# Antibody design against a Saccharopolyspora anti-anti-sigma factor

Target sequence (residues written without a prefix): MVSNADSPGPVPPQRGGSRRAPGPAPGALRVRVFQPGEGVVVVQVEGELDLAARNLLTGPLNEQLEAAVTVLVLDLSHVTFINSEGAAALVEARRLAEGRRTELVLVSSRAVDRLLRLLELTGRFNYAAREESSAR

Starting Fv (heavy chain H: and light chain L:, each numbered sequentially): VH: QVQLVESGGGVVQPGRSLRLSCAASGFTLSDYFSHWVRQTTGKGLEWVAIILRSVDLQYYADSVKGRLTISRDNSKNTLYLQMNSLRVEDTALYYCAREIEGYITGNEPPMIWGQGTMVTVSS VL: DIQMTQSPSTLSASVGDRVTITCRASQSVGDDLAWYQQKPGKAPNLLIYKASSLTSGVPSRFSGSGSGTEFTLTISSLQPDDFATYYCQQEKARYTFGQGTRVEIK

The structures were computed and every binding outcome was inferred from them, with nothing measured.

## H:L52I

H:L52, in CDR-H2, lay at the edge of contact with target V42. Replacing it with isoleucine was predicted to be severely damaging, and the starting design remained the parent. The candidate could not be placed reliably on the target. Isoleucine branches closer to the backbone than leucine and may have fitted poorly, although so faint an original contact did not explain so large a loss.

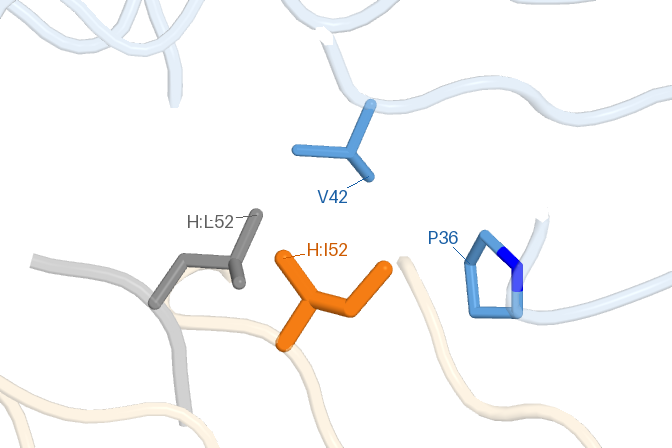
H:L52I is shown near target P36 and V42, with the old side chain gray, the new one orange and target residues blue. Here and below, any dashes link polar atoms that lie close in one sampled model; only those that persist from model to model count as bonds in the text.

## H:S30I

In CDR-H1, H:S30 grazed target E131 and S134. With isoleucine there, the modelled interface improved, and the candidate became the parent. H:I30 packed against E131 and S133, probably because a larger nonpolar side chain could cover more of this target loop. The binder also shifted, bringing H:L52 against V42 and loosening L:Y95 from F34.

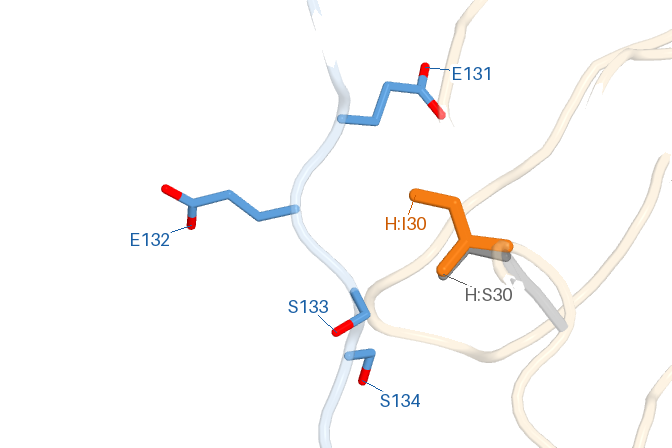
H:S30I is shown with target E131, E132, S133 and S134.

## H:E99D

H:E99, in CDR-H3, formed a salt bridge with target R32. Shortening it to aspartate was predicted to be tolerated but brought no advantage, so the parent was kept. The bridge survived a shift in pose, and H:E101 gained a hydrogen bond to target H78. Either acid could apparently reach the arginine.

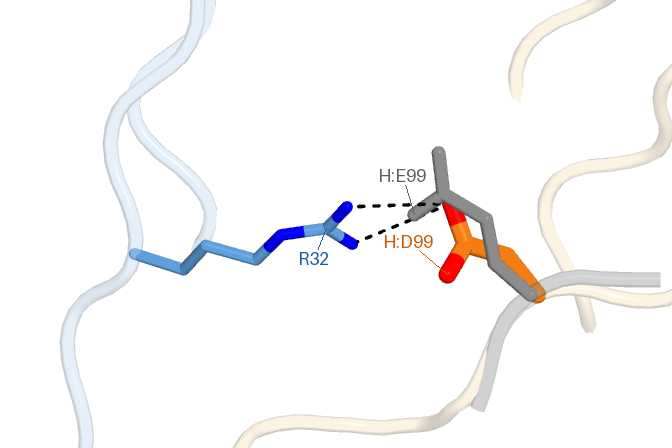
H:E99D is shown with target R32.

## H:S54N

The backbone of H:S54, in CDR-H2, was hydrogen-bonded to that of target E131. The asparagine candidate ranked worse and was dropped. It kept that bond, added one to S77 and packed against S77 and R130, while H:E101 gained contacts with R32 and Q44. These additions did not account for the decline, though the larger side chain may have pushed the binder into a less favorable position.

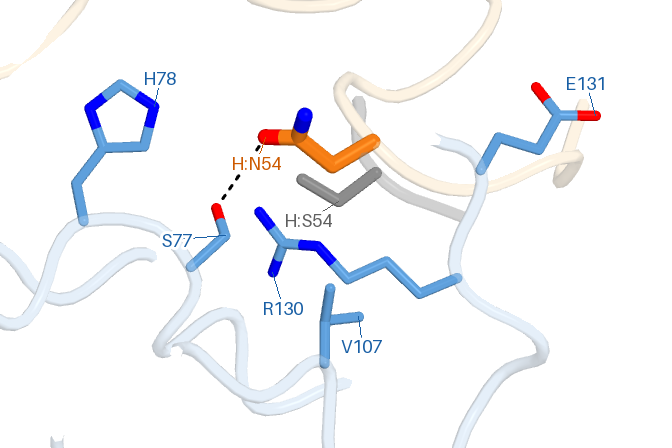
H:S54N is shown with target S77, H78, V107, R130 and E131.

## H:Y103K

H:Y103, in CDR-H3, rested against target R32. Lysine left predicted binding about the same and was not adopted here. It put a positive charge near the arginine, while a shift in pose brought H:L57 against V73. That gain may have offset the repulsion and the loss of the ring.

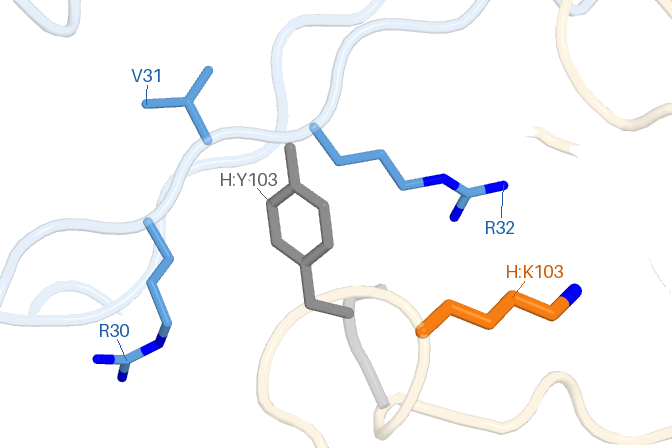
H:Y103K is shown with target R30, V31 and R32.

## H:S54G + H:G102F + L:Y95P

H:S54 shared a backbone hydrogen bond with target E131, H:G102 in CDR-H3 brushed Q44, and L:Y95 in CDR-L3 lightly touched R32 and F34. Together the changes were predicted to impair binding greatly, and the parent stayed. No dependable binding arrangement emerged. Adding or removing glycine and introducing proline can all reshape loops, so no single change could be blamed.

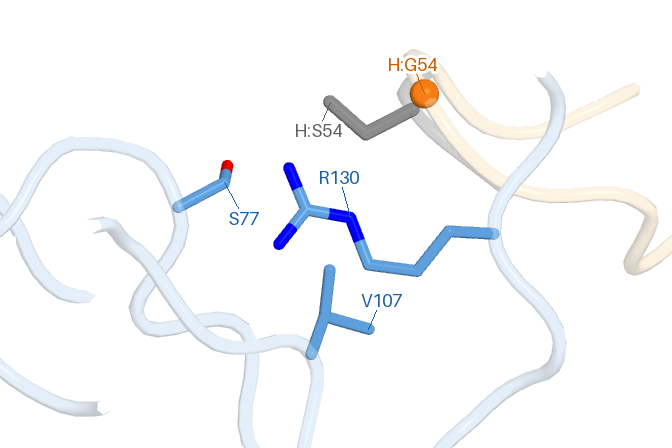
H:S54G is shown with target S77, V107 and R130.

## L:R94L

L:R94, in CDR-L3, made a backbone-to-backbone hydrogen bond with target Q35. The leucine candidate ranked far worse and was discarded. Its position on the target was too uncertain to assign contacts. Leucine has the same backbone groups, so the original bond offered no explanation; a nonpolar side chain may have been unsuited to these surroundings.

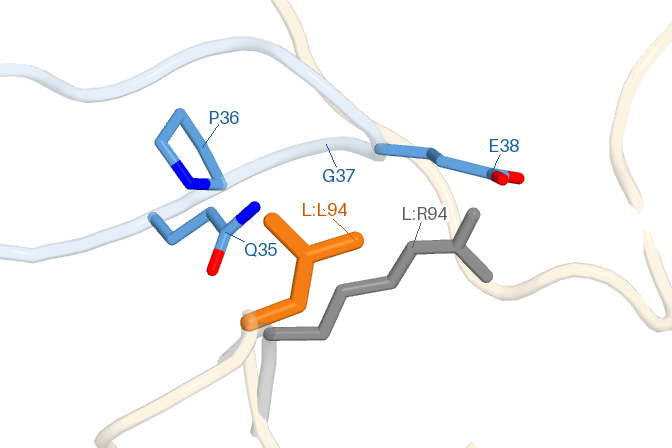
L:R94L is overlaid on the parent's pose beside target Q35, P36, G37 and E38.

## H:I30Y + H:L52G + H:G102P

H:I30 packed against target E131 and S133, H:L52 lay against V42, and H:G102 skimmed Q44. The modelled interface deteriorated sharply, leaving the parent in place. The candidate had no trustworthy docked structure. Lost leucine packing, a bulky tyrosine or a proline constraining CDR-H3 could each have contributed.

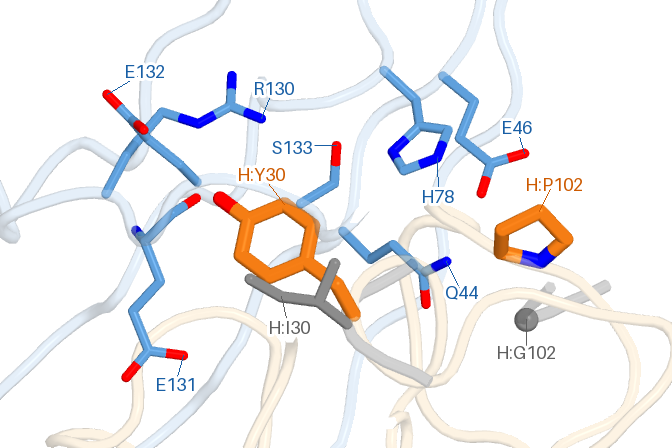
H:I30Y and H:G102P are overlaid on the parent's pose with target Q44, E46, H78 and R130 to S133.

## H:Y103K + L:E91G + L:A93S

H:Y103 lay against target R32, while in CDR-L3, L:E91 grazed F34 and L:A93 packed against Q35. This combination was predicted to be advantageous and became the parent.

In the shifted pose, H:K103 sat at the fringe of E46, a more suitable neighbor for its charge than R32. L:G91 and L:S93 made only glancing contact with F34 and Q35, respectively. Since the lysine alone had been neutral, the benefit probably needed one or both light-chain changes, perhaps by letting the loops settle differently.

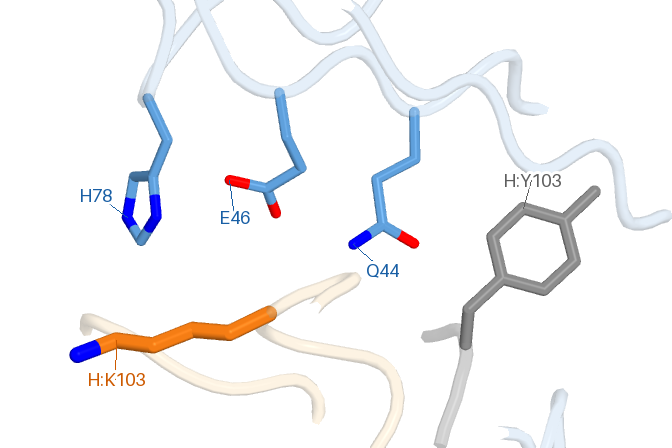
H:Y103K is shown with target Q44, E46 and H78, the earlier binder superimposed on the candidate's pose.

## L:R94Q

L:R94 still held target Q35 through a backbone hydrogen bond. Glutamine was predicted to bind about equally well, and arginine was retained. L:Q94 preserved the bond, added one to the backbone of P36 and packed against P36 and G37. Taken with the leucine result on an earlier parent, this suggested that polarity mattered here more than positive charge.

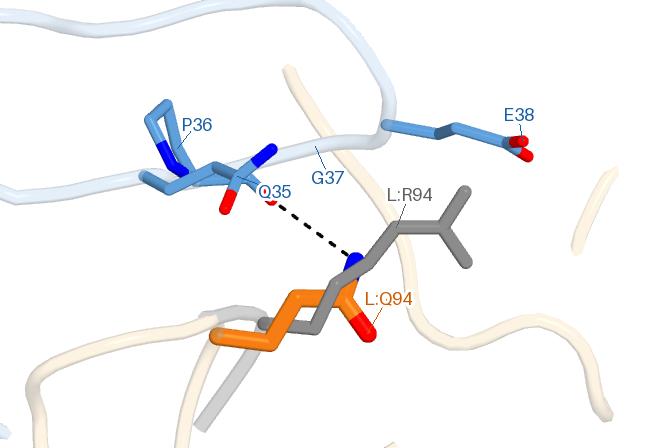
L:R94Q is shown with target Q35, P36, G37 and E38.

## H:I104Q + L:D32L

H:I104, in CDR-H3, packed across target R30, V31, R32, Q44 and E46, whereas L:D32, in CDR-L1, had no consistent target contact. The candidate was predicted to bind much worse and was set aside. The binder moved, leaving H:Q104 without a stable partner and L:L32 just reaching V33. Loss of the isoleucine's broad packing on the target strands was a plausible cause, but neither change was tested alone.

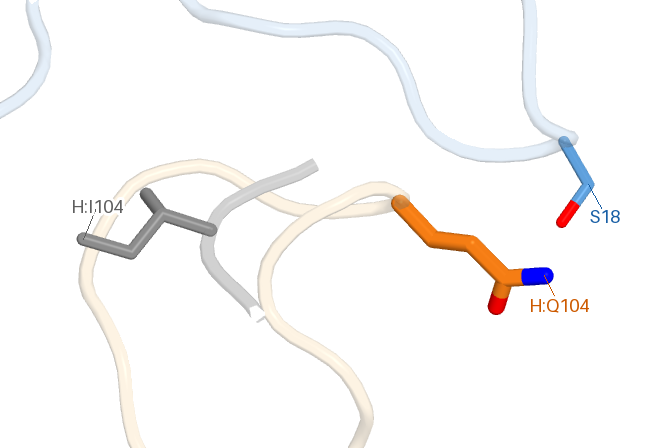
H:I104Q is shown with target S18, the earlier binder superimposed on the candidate's pose.

## H:F33N + H:G102I

H:F33, in CDR-H1, packed against target F34 and Q44, and H:G102 only brushed Q44 and E46. The pair was predicted to improve binding and was carried forward as the parent.

H:N33 hydrogen-bonded to Q44, and H:I102 packed against R30, R32 and E46. As the pose adjusted, H:L52 reached F34, H:R53 bonded to the V45 backbone, and L:D32 formed a salt bridge with R32. H:R53 lost its bond to S77, and H:I104 withdrew from V31 and R32. The asparagine plausibly suited the glutamine's amide, and the isoleucine could cover the carbon-rich stems of charged side chains, but their contributions were not separated.

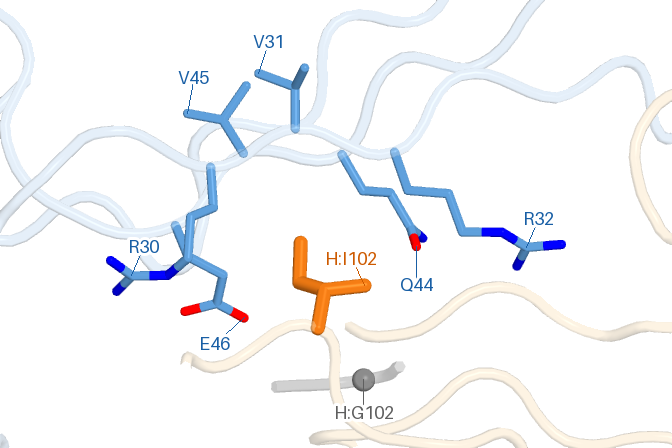
H:G102I is shown with target R30 to R32 and Q44 to E46, the earlier binder superimposed on the candidate's pose.

## L:S93K

L:S93 made only slight contact with target Q35. The lysine candidate ranked level with the parent, which was kept. L:K93 packed against Q35, but the binder shifted and the backbone hydrogen bond from L:G91 to R32 disappeared. The gain and loss may have cancelled.

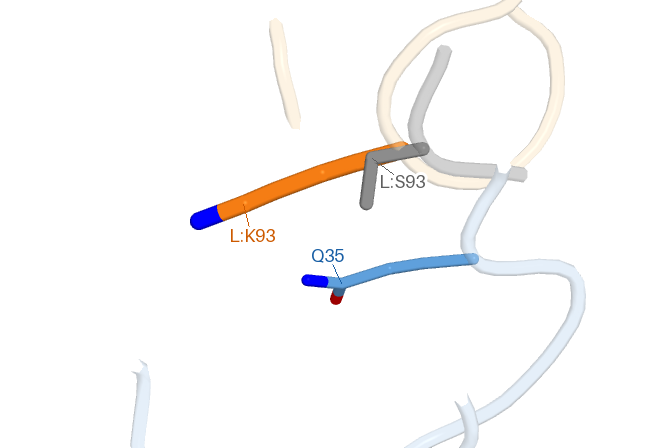
L:S93K is shown with target Q35.

## L:S53P + L:S93M

L:S53, in CDR-L2, made no lasting target contact, and L:S93 grazed Q35. The changes were predicted to be tolerated without benefit, and neither was kept. The pose shifted, with L:P53 still off the interface and L:M93 packed against Q35. As with lysine, extra contact at this position appeared to add little.

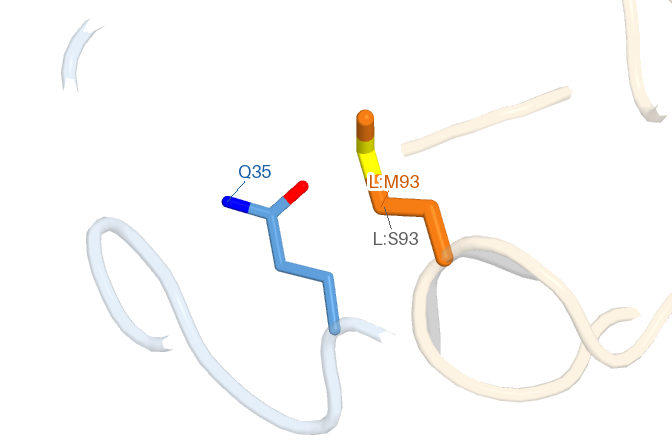
L:S93M is shown with target Q35, the earlier binder superimposed on the candidate's pose.

## H:D31H + H:D56Y

H:D31, in CDR-H1, packed against target H78, while H:D56, in CDR-H2, sat near the like-charged E131. The modelled interface was neither better nor worse, so the parent stood. In the altered pose, H:Y56 packed against E131, but H:H31 scarcely reached H78. Relief of repulsion at one site may have balanced weaker packing at the other.

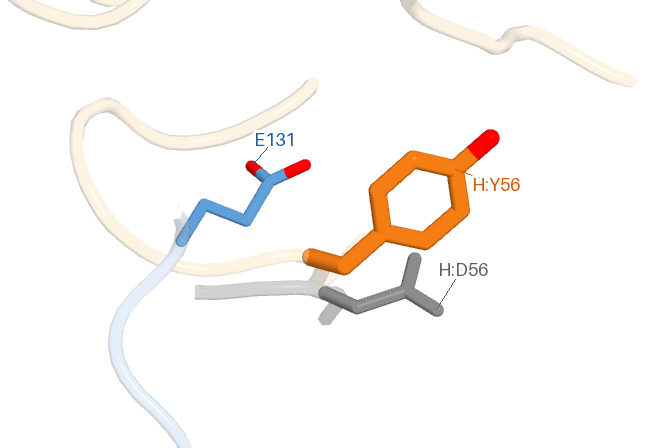
H:D56Y is shown with target E131.

## H:Y59F

H:Y59, in CDR-H2, lay against target P36 and V40. Phenylalanine was predicted to be neutral and was not adopted. It kept both contacts, suggesting that the ring mattered more than the hydroxyl on this nonpolar patch. With a shift in pose, H:D56 packed against E131, while L:D32 and L:G91 lost their polar links to R32.

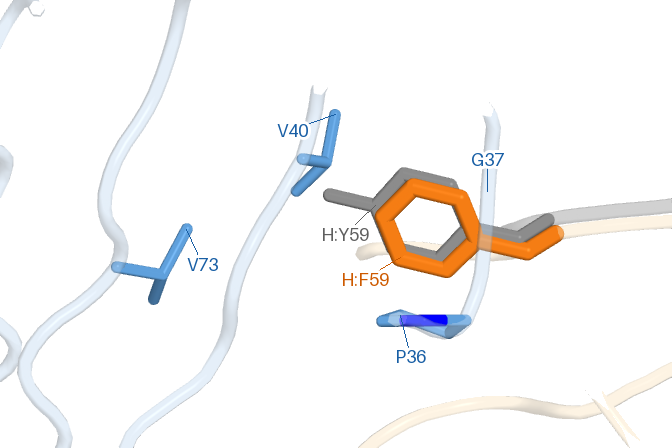
H:Y59F is shown with target P36, G37, V40 and V73.

## The resulting design

The best design carried H:S30I + H:F33N + H:G102I + H:Y103K + L:E91G + L:A93S. It ranked far better than the start, and its interface was predicted with confidence.

Its sequence was: VH: QVQLVESGGGVVQPGRSLRLSCAASGFTLIDYNSHWVRQTTGKGLEWVAIILRSVDLQYYADSVKGRLTISRDNSKNTLYLQMNSLRVEDTALYYCAREIEIKITGNEPPMIWGQGTMVTVSS VL: DIQMTQSPSTLSASVGDRVTITCRASQSVGDDLAWYQQKPGKAPNLLIYKASSLTSGVPSRFSGSGSGTEFTLTISSLQPDDFATYYCQQGKSRYTFGQGTRVEIK

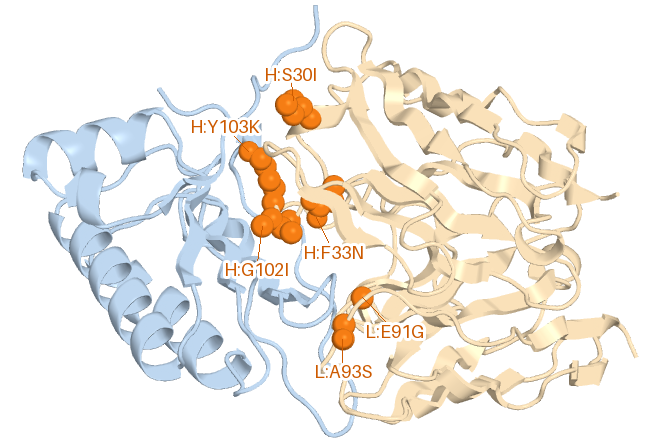
The whole complex is shown with the target pale blue, the binder pale orange and side chains that differ from the start as orange spheres.

## What this target wants from a binder

The predictions favored nonpolar cover over the target's strands and adjoining loop: H:L52 on F34 and V42, H:V55 on V107, H:L57 on V73, and an aromatic ring at H:59 on P36 and V40. Isoleucine suited H:30, against E131 to S133, and the best design also used it at H:102 and H:104, around R30.

Polar partners accompanied this packing. H:R53 bridged E46 and D75, H:N33 bonded to Q44, and R32 was met by L:D32 and an acid at H:99. E131 engaged framework residues H:R72 and H:N74 and the backbone of H:S54, while the backbones of L:K92 and L:R94 held Q35. Several of these positions were never varied, so their importance rested on modelled contacts alone.

The predictions favored keeping leucine at H:52, serine at H:54 and a polar side chain at L:94. They argued against isoleucine, asparagine and leucine at those respective positions, and against pairing H:I104Q with L:D32L. Both combinations that put proline into a CDR3 also fared badly, although the proline was never isolated. Extra contacts alone, as at H:54 and L:93, did not ensure better predicted binding.